# Mutations in a helical minibinder against a DsrE/DsrF-like protein

The starting design is a 63-residue minibinder that lays two helices against a DsrE/DsrF-like family protein from Bacillota. All structures and binding effects described here are computed, and none is measured.

Target sequence: MKVIYHIDETDRWPLVLGNVKNMNAYYKEAKENCMIEVLANSAAVEGYALSSPEHETAMKTLSEEGIRFAACGNALKGTGLTKADIFDFVTVVPAGVVELAERQAEGYAYIRP

Starting design: MTASELERFIEQFIEINRIGIGKMEDPKEARAQREYAEELLEFMRGQLKALEEAEAAEAESSS

On the binder's first helix, Phe9, Phe13 and Ile16 cover a largely hydrophobic surface around target Met23, while Gln12 and Asn17 make hydrogen bonds. The second helix runs from target Leu15 to the strand carrying Tyr110 and Ile111.

## Phe43Ala

Binder Phe43, on the second helix, rests against target Tyr110 and Arg112. In the prediction, Phe43Ala appears to improve binding. The alanine only grazes Arg112, so contacts do not explain the gain, although the ring may have crowded this edge. The mutation is carried forward.

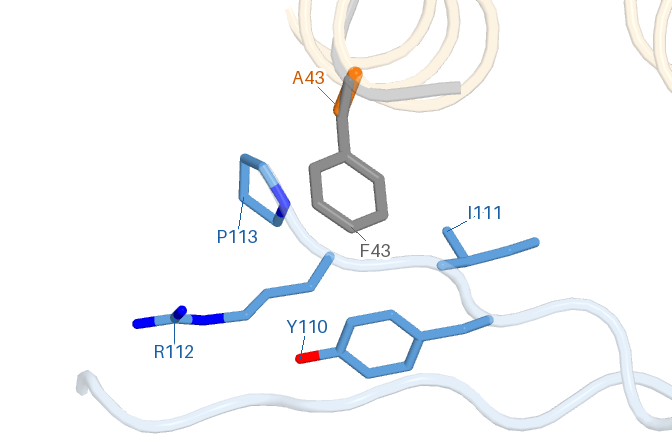
Phe43Ala near target Tyr110, Ile111, Arg112 and Pro113, with the old side chain gray, the new one orange and target residues blue. Dashes in these pictures mark polar contacts in a single prediction; only those that persist from model to model count as bonds in the text.

## Asn17Tyr

Binder Asn17, on the first helix, hydrogen-bonds to target Asn19. Once Asn17Tyr is made, the binder is expected to hold far more loosely than the best design so far. No reliable pose emerges, perhaps because a bulky ring cannot fit where the short amide meets its partner. Asn17 stays.

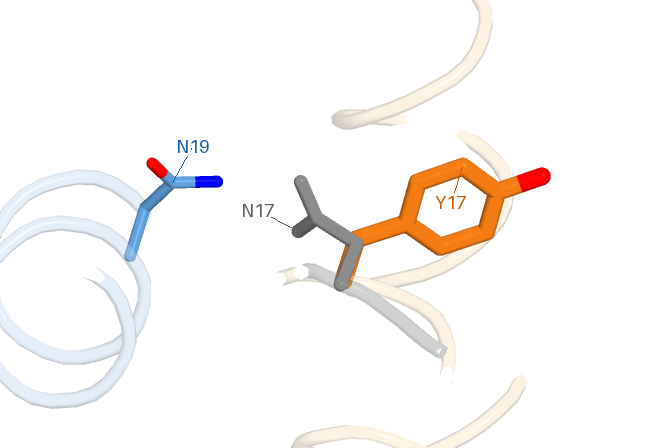
Asn17Tyr beside target Asn19.

## Ile16Thr/Tyr36Asn

Binder Ile16 lies against target Asn22, Met23, Tyr26 and Tyr27, while Tyr36, on the second helix, covers Arg12, Leu15, Val16, Asn19 and Pro113. The modelled grip of this mutant loosens sharply. Its placement is uncertain. Smaller, polar residues probably strip packing from both helices, but their effects cannot be separated. Neither is kept.

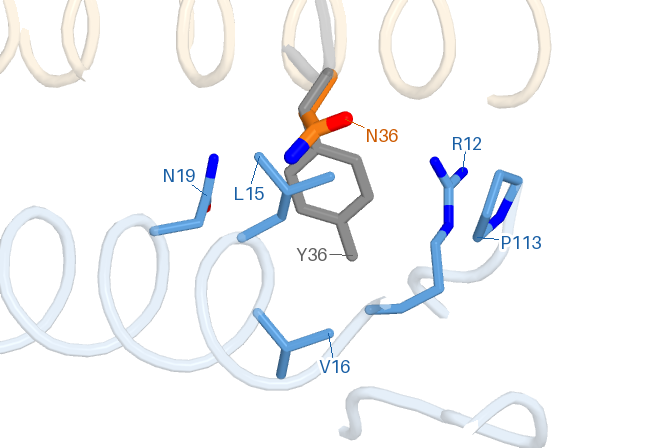
Tyr36Asn, overlaid on the earlier pose, with target Arg12, Leu15, Val16, Asn19 and Pro113.

## Phe9Trp/Gln47Met

Binder Phe9 sits among target Met1, Val3, Met23, Ala109 and Ile111, and Gln47, on the second helix, hydrogen-bonds to the backbone of target Tyr110. With Phe9Trp/Gln47Met, predicted binding gets better. Trp9 retains the ring's partners except Ile111, and Met47 finds no lasting contact. Binder Ile16 and Leu40 also lose touch with target Asn22 and Pro113, respectively. These losses leave the gain unexplained, and neither mutation can be credited alone. Both are carried forward.

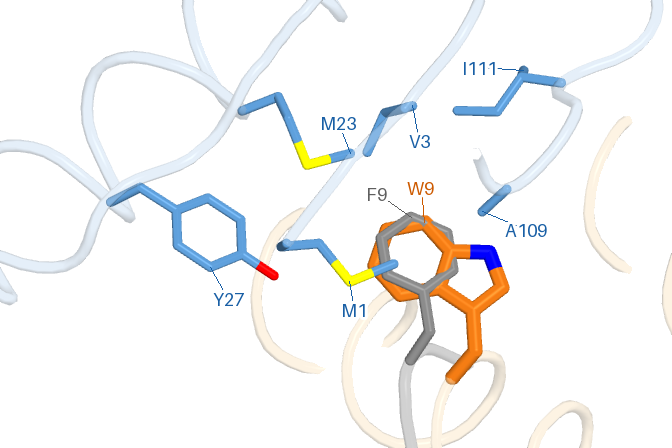
Phe9Trp among target Met1, Val3, Met23, Tyr27, Ala109 and Ile111.

## Phe13Thr

Binder Phe13, a helical turn beyond position 9, touches target Met23 and Ile111. The prediction for Phe13Thr is much worse binding. The mutant has no well-defined pose, and threonine is probably too short and polar to cover this hydrophobic surface. Phe13 stays.

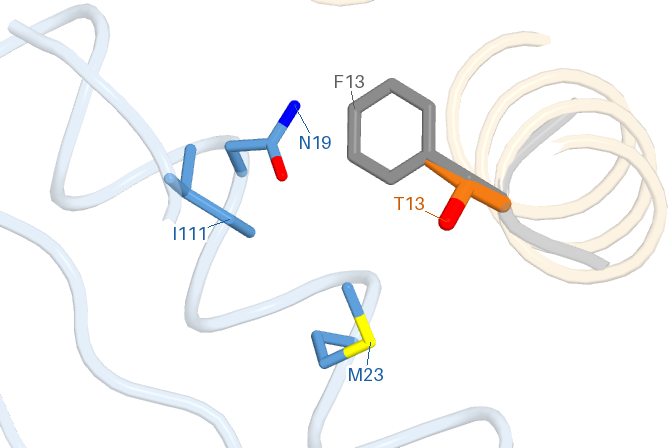
Phe13Thr, overlaid on the earlier pose, with target Asn19, Met23 and Ile111.

## Gly20Ala/Gln33Phe

Binder Gly20, on the first helix, just brushes target Asn22. Gln33, on the second, lies against target Gly18 and Asn19 and hydrogen-bonds to the backbone of Leu15 and Asn19. In the model, Gly20Ala/Gln33Phe appears to impair binding severely. No dependable pose results. Both mutations add bulk near the same target helix, so either could crowd it, and both are dropped.

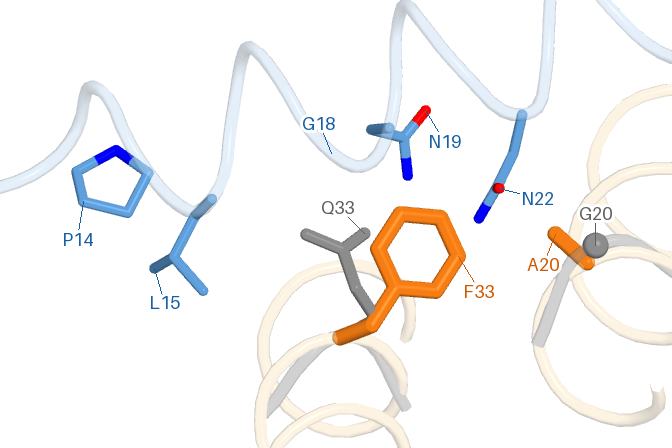
Gly20Ala/Gln33Phe, overlaid on the earlier pose, with target Pro14, Leu15, Gly18, Asn19 and Asn22.

## Leu40Ile

Binder Leu40, on the second helix, contacts target Ile111. With Leu40Ile in place, the binder is predicted to hold more tightly than the best design so far. Ile40 keeps the same partner, while a hydrogen bond from binder Gln33 shifts from the backbone of target Asn19 to its side chain. Branching closer to the backbone may give a snugger fit, though the contacts hardly show this. The mutation is carried forward.

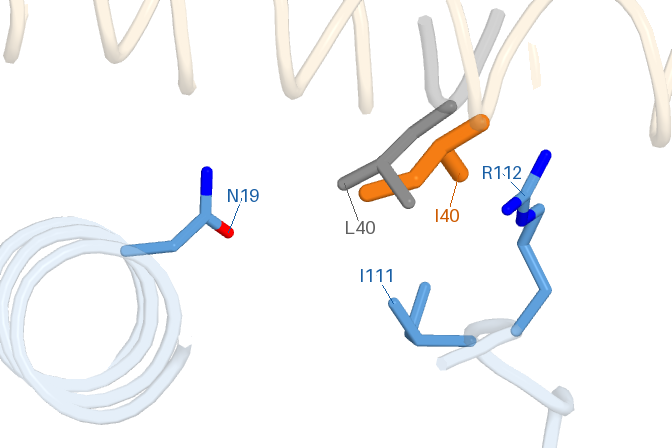
Leu40Ile near target Asn19, Ile111 and Arg112.

## Gln12Glu

Binder Gln12 hydrogen-bonds to target Tyr27. The computed grip of the Gln12Glu mutant weakens greatly. It cannot be placed with confidence. Glutamate has nearly the same shape but normally cannot donate a hydrogen bond, and its charge may be repelled by nearby target Glu32. Gln12 stays.

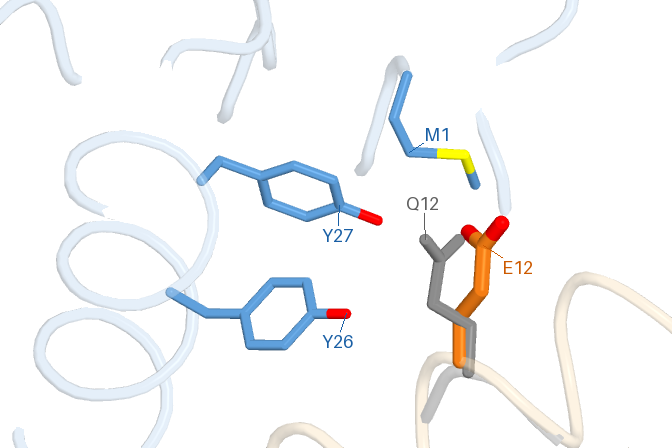
Gln12Glu, overlaid on the earlier pose, with target Met1, Tyr26 and Tyr27.

## Trp9Phe/Gln33Met

Binder Trp9 touches target Met1, Val3, Met23 and Ala109. Gln33 meets target Gly18 and Asn19, with hydrogen bonds to Asn19 and the Leu15 backbone. For Trp9Phe/Gln33Met, predicted binding improves. The restored Phe9 reaches target Ile111 again, and Met33 trades the hydrogen bonds for packing along Leu15, Gly18 and Asn19.

Elsewhere, binder Arg8 and Gln12 gain a salt bridge and a hydrogen bond, respectively, to target Glu32, and binder Met1 meets target Ala109. Binder Phe13, Ile19 and Lys23 lose their respective contacts with target Ile111, Tyr26 and Glu29. The interface may settle into a better fit, but neither mutation is isolated as the cause. Both are carried forward.

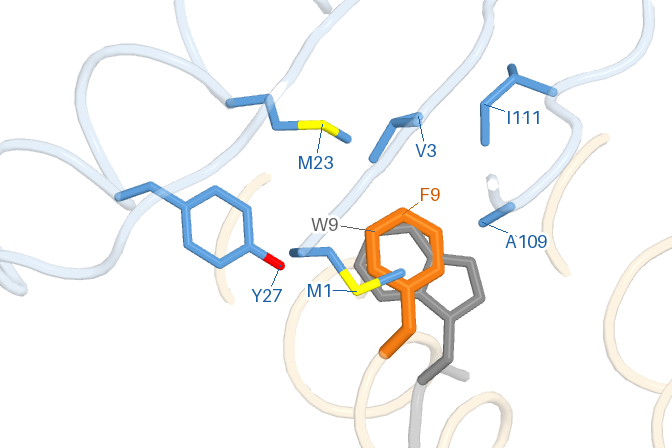
Trp9Phe among target Met1, Val3, Met23, Tyr27, Ala109 and Ile111.

## Gln12Ile

Binder Gln12 now lies against target Tyr26 and Tyr27 and hydrogen-bonds to Tyr27 and Glu32. The expected result of Gln12Ile is far worse binding. Ile12 touches only Tyr26, while binder Glu15 loses target Tyr26 and Ile16 loses Tyr27. Removing the amide probably unseats this stretch of helix, and the mutation is dropped.

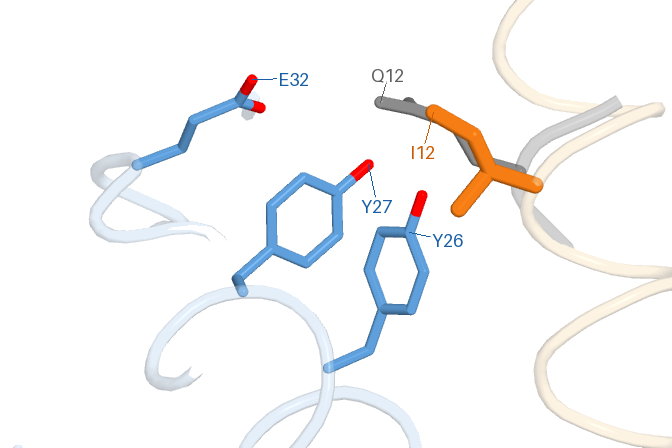
Gln12Ile beside target Tyr26, Tyr27 and Glu32.

## Ala32Asp

Binder Ala32, on the second helix, makes glancing contact with target Leu15. Ala32Asp appears to have little or no effect on computed binding. Asp32 is equally peripheral, so its charge can probably remain in water. The best design so far keeps alanine.

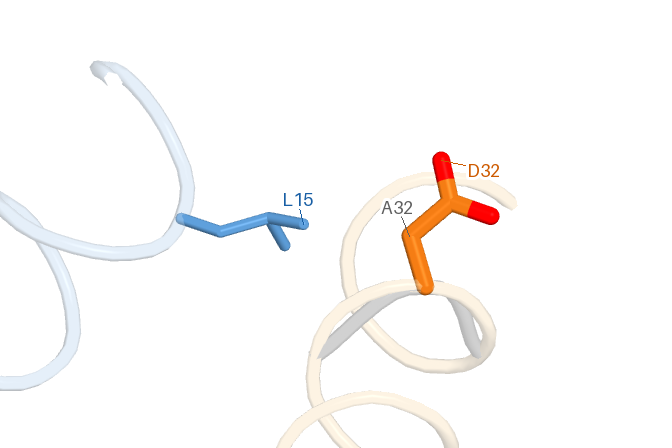
Ala32Asp beside target Leu15.

## Tyr36Phe

Binder Tyr36 spreads over target Arg12, Leu15, Val16 and Asn19. Once Tyr36Phe is made, the binder is predicted to grip far more loosely. Phe36 keeps those partners and adds Pro113, binder Phe13 regains target Ile111, and Ala43 loses target Arg112. These small shifts do not explain so large a drop. The hydroxyl seems to matter, although no hydrogen bond from it is identified. Tyr36 stays.

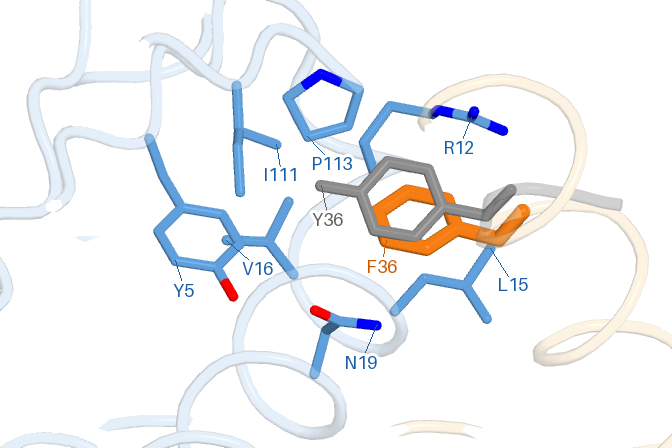
Tyr36Phe among target Tyr5, Arg12, Leu15, Val16, Asn19, Ile111 and Pro113.

## Gln12Leu

Binder Gln12 contacts target Tyr26 and links Tyr27 and Glu32 through hydrogen bonds. The modelled grip of the Gln12Leu mutant loosens drastically. No credible pose is found. Together with the glutamate and isoleucine mutants, this suggests that the site needs a neutral side chain able to donate hydrogen bonds. Gln12 is retained.

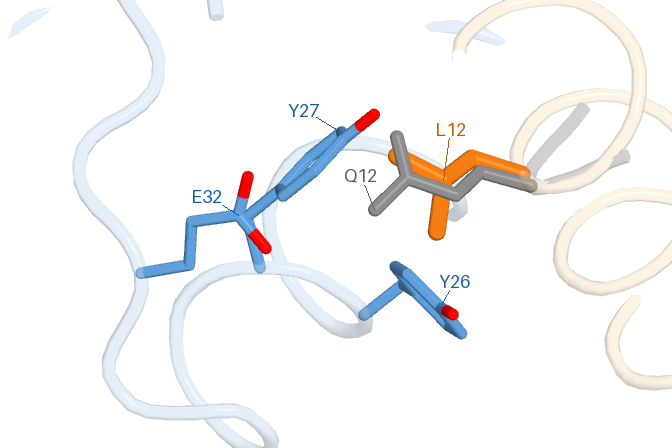
Gln12Leu, overlaid on the earlier pose, with target Tyr26, Tyr27 and Glu32.

## Phe9Val/Ala32Val

Binder Phe9 occupies the patch formed by target Met1, Val3, Met23, Ala109 and Ile111, whereas Ala32 only skims target Leu15. With Phe9Val/Ala32Val, predicted binding gets much worse. The pose becomes uncertain. Loss of the ring is the likelier cause, since position 32 tolerates aspartate, but neither valine is tested alone. Both are dropped.

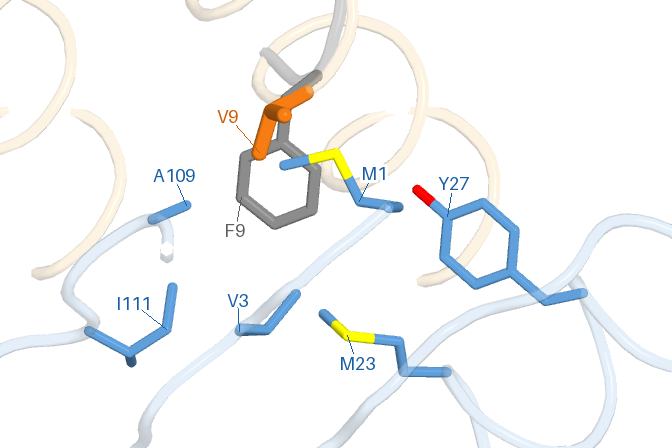
Phe9Val, overlaid on the earlier pose, with target Met1, Val3, Met23, Tyr27, Ala109 and Ile111.

## Met44Tyr

Binder Met44, on the second helix, lightly touches target Tyr110 and Ile111. The prediction for Met44Tyr is worse binding. Tyr44 gains a hydrogen bond to the Tyr110 backbone, but binder Met1, Gln12 and Ala43 lose their respective contacts with target Ala109, Glu32 and Arg112. Accommodating the ring may nudge the binder out of position. Met44 stays.

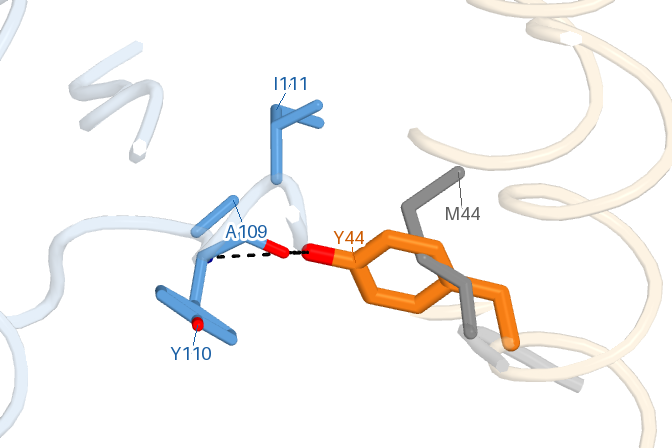
Met44Tyr beside target Ala109, Tyr110 and Ile111.

## Met1Gln/Glu39Tyr

Binder Met1, in the N-terminal loop, touches target Ala109, and Glu39, on the second helix, forms salt bridges with target Arg12 and Arg112. Met1Gln/Glu39Tyr appears to leave computed binding about the same. Gln1 moves to target Gly107, while Tyr39 lies against Arg112 and Pro113 and makes hydrogen bonds involving backbone atoms with both. Binder Ile40 also reaches target Arg112, and Glu42 forms a salt bridge with it. The new contacts may offset those lost. Neither mutation is kept.

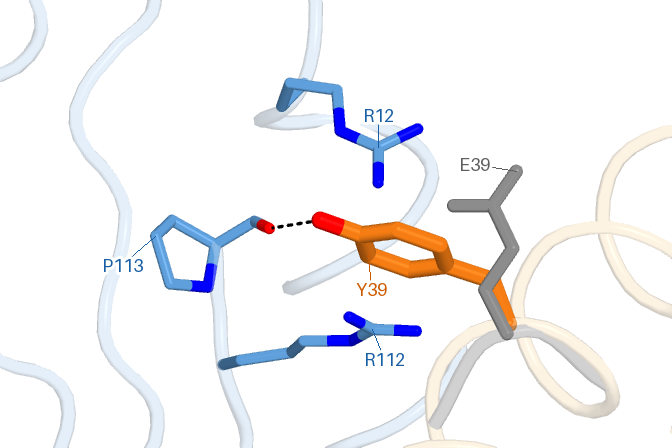
Glu39Tyr near target Arg12, Arg112 and Pro113.

## Met33Lys

Binder Met33 lies along target Leu15, Gly18 and Asn19. With Met33Lys in place, the binder is expected to hold far more loosely than the best design so far. No trustworthy pose remains. Lysine is similarly long and flexible, but probably buries a charge without a partner where neutral glutamine and methionine both fit. Met33 stays.

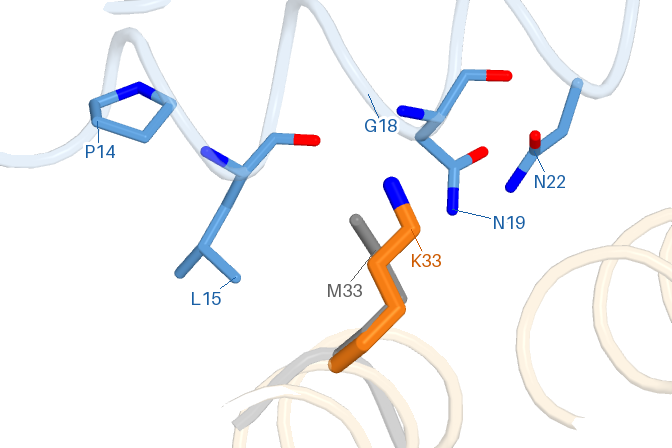
Met33Lys, overlaid on the earlier pose, with target Pro14, Leu15, Gly18, Asn19 and Asn22.

## The final design and what the target favors

The best design overall carries Gln33Met/Leu40Ile/Phe43Ala/Gln47Met, with position 9 back at phenylalanine. It is predicted to bind far better than the starting design, and its interface is modelled with confidence.

Final design: MTASELERFIEQFIEINRIGIGKMEDPKEARAMREYAEEILEAMRGMLKALEEAEAAEAESSS

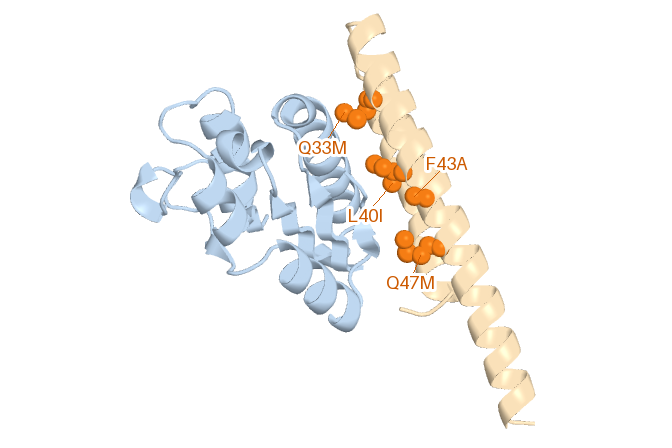
The final complex, with the target pale blue, the binder pale orange and side chains that differ from the start as orange spheres.

On the binder's first helix, the predictions favor aromatic rings at positions 9 and 13 and probably a hydrophobic residue at 16, together covering the surface around target Met23. Neutral amides suit the flanking polar sites, with Gln12 facing target Tyr27 and Glu32, and Asn17 facing target Asn19.

On the second helix, they favor an uncharged, flexible side chain at 33, tyrosine with its hydroxyl at 36, isoleucine at 40 against target Ile111, and a small residue at 43. Glu39 pairs with target Arg12 and Arg112 but, like binder positions 1 and 32, seems to allow some variation.

The predictions argue against shrinking the central hydrophobic residues, replacing the amide at 12, putting a positive charge at 33, or introducing large rings at 17 and 44. An added contact or hydrogen bond does not by itself signal better predicted binding against this target.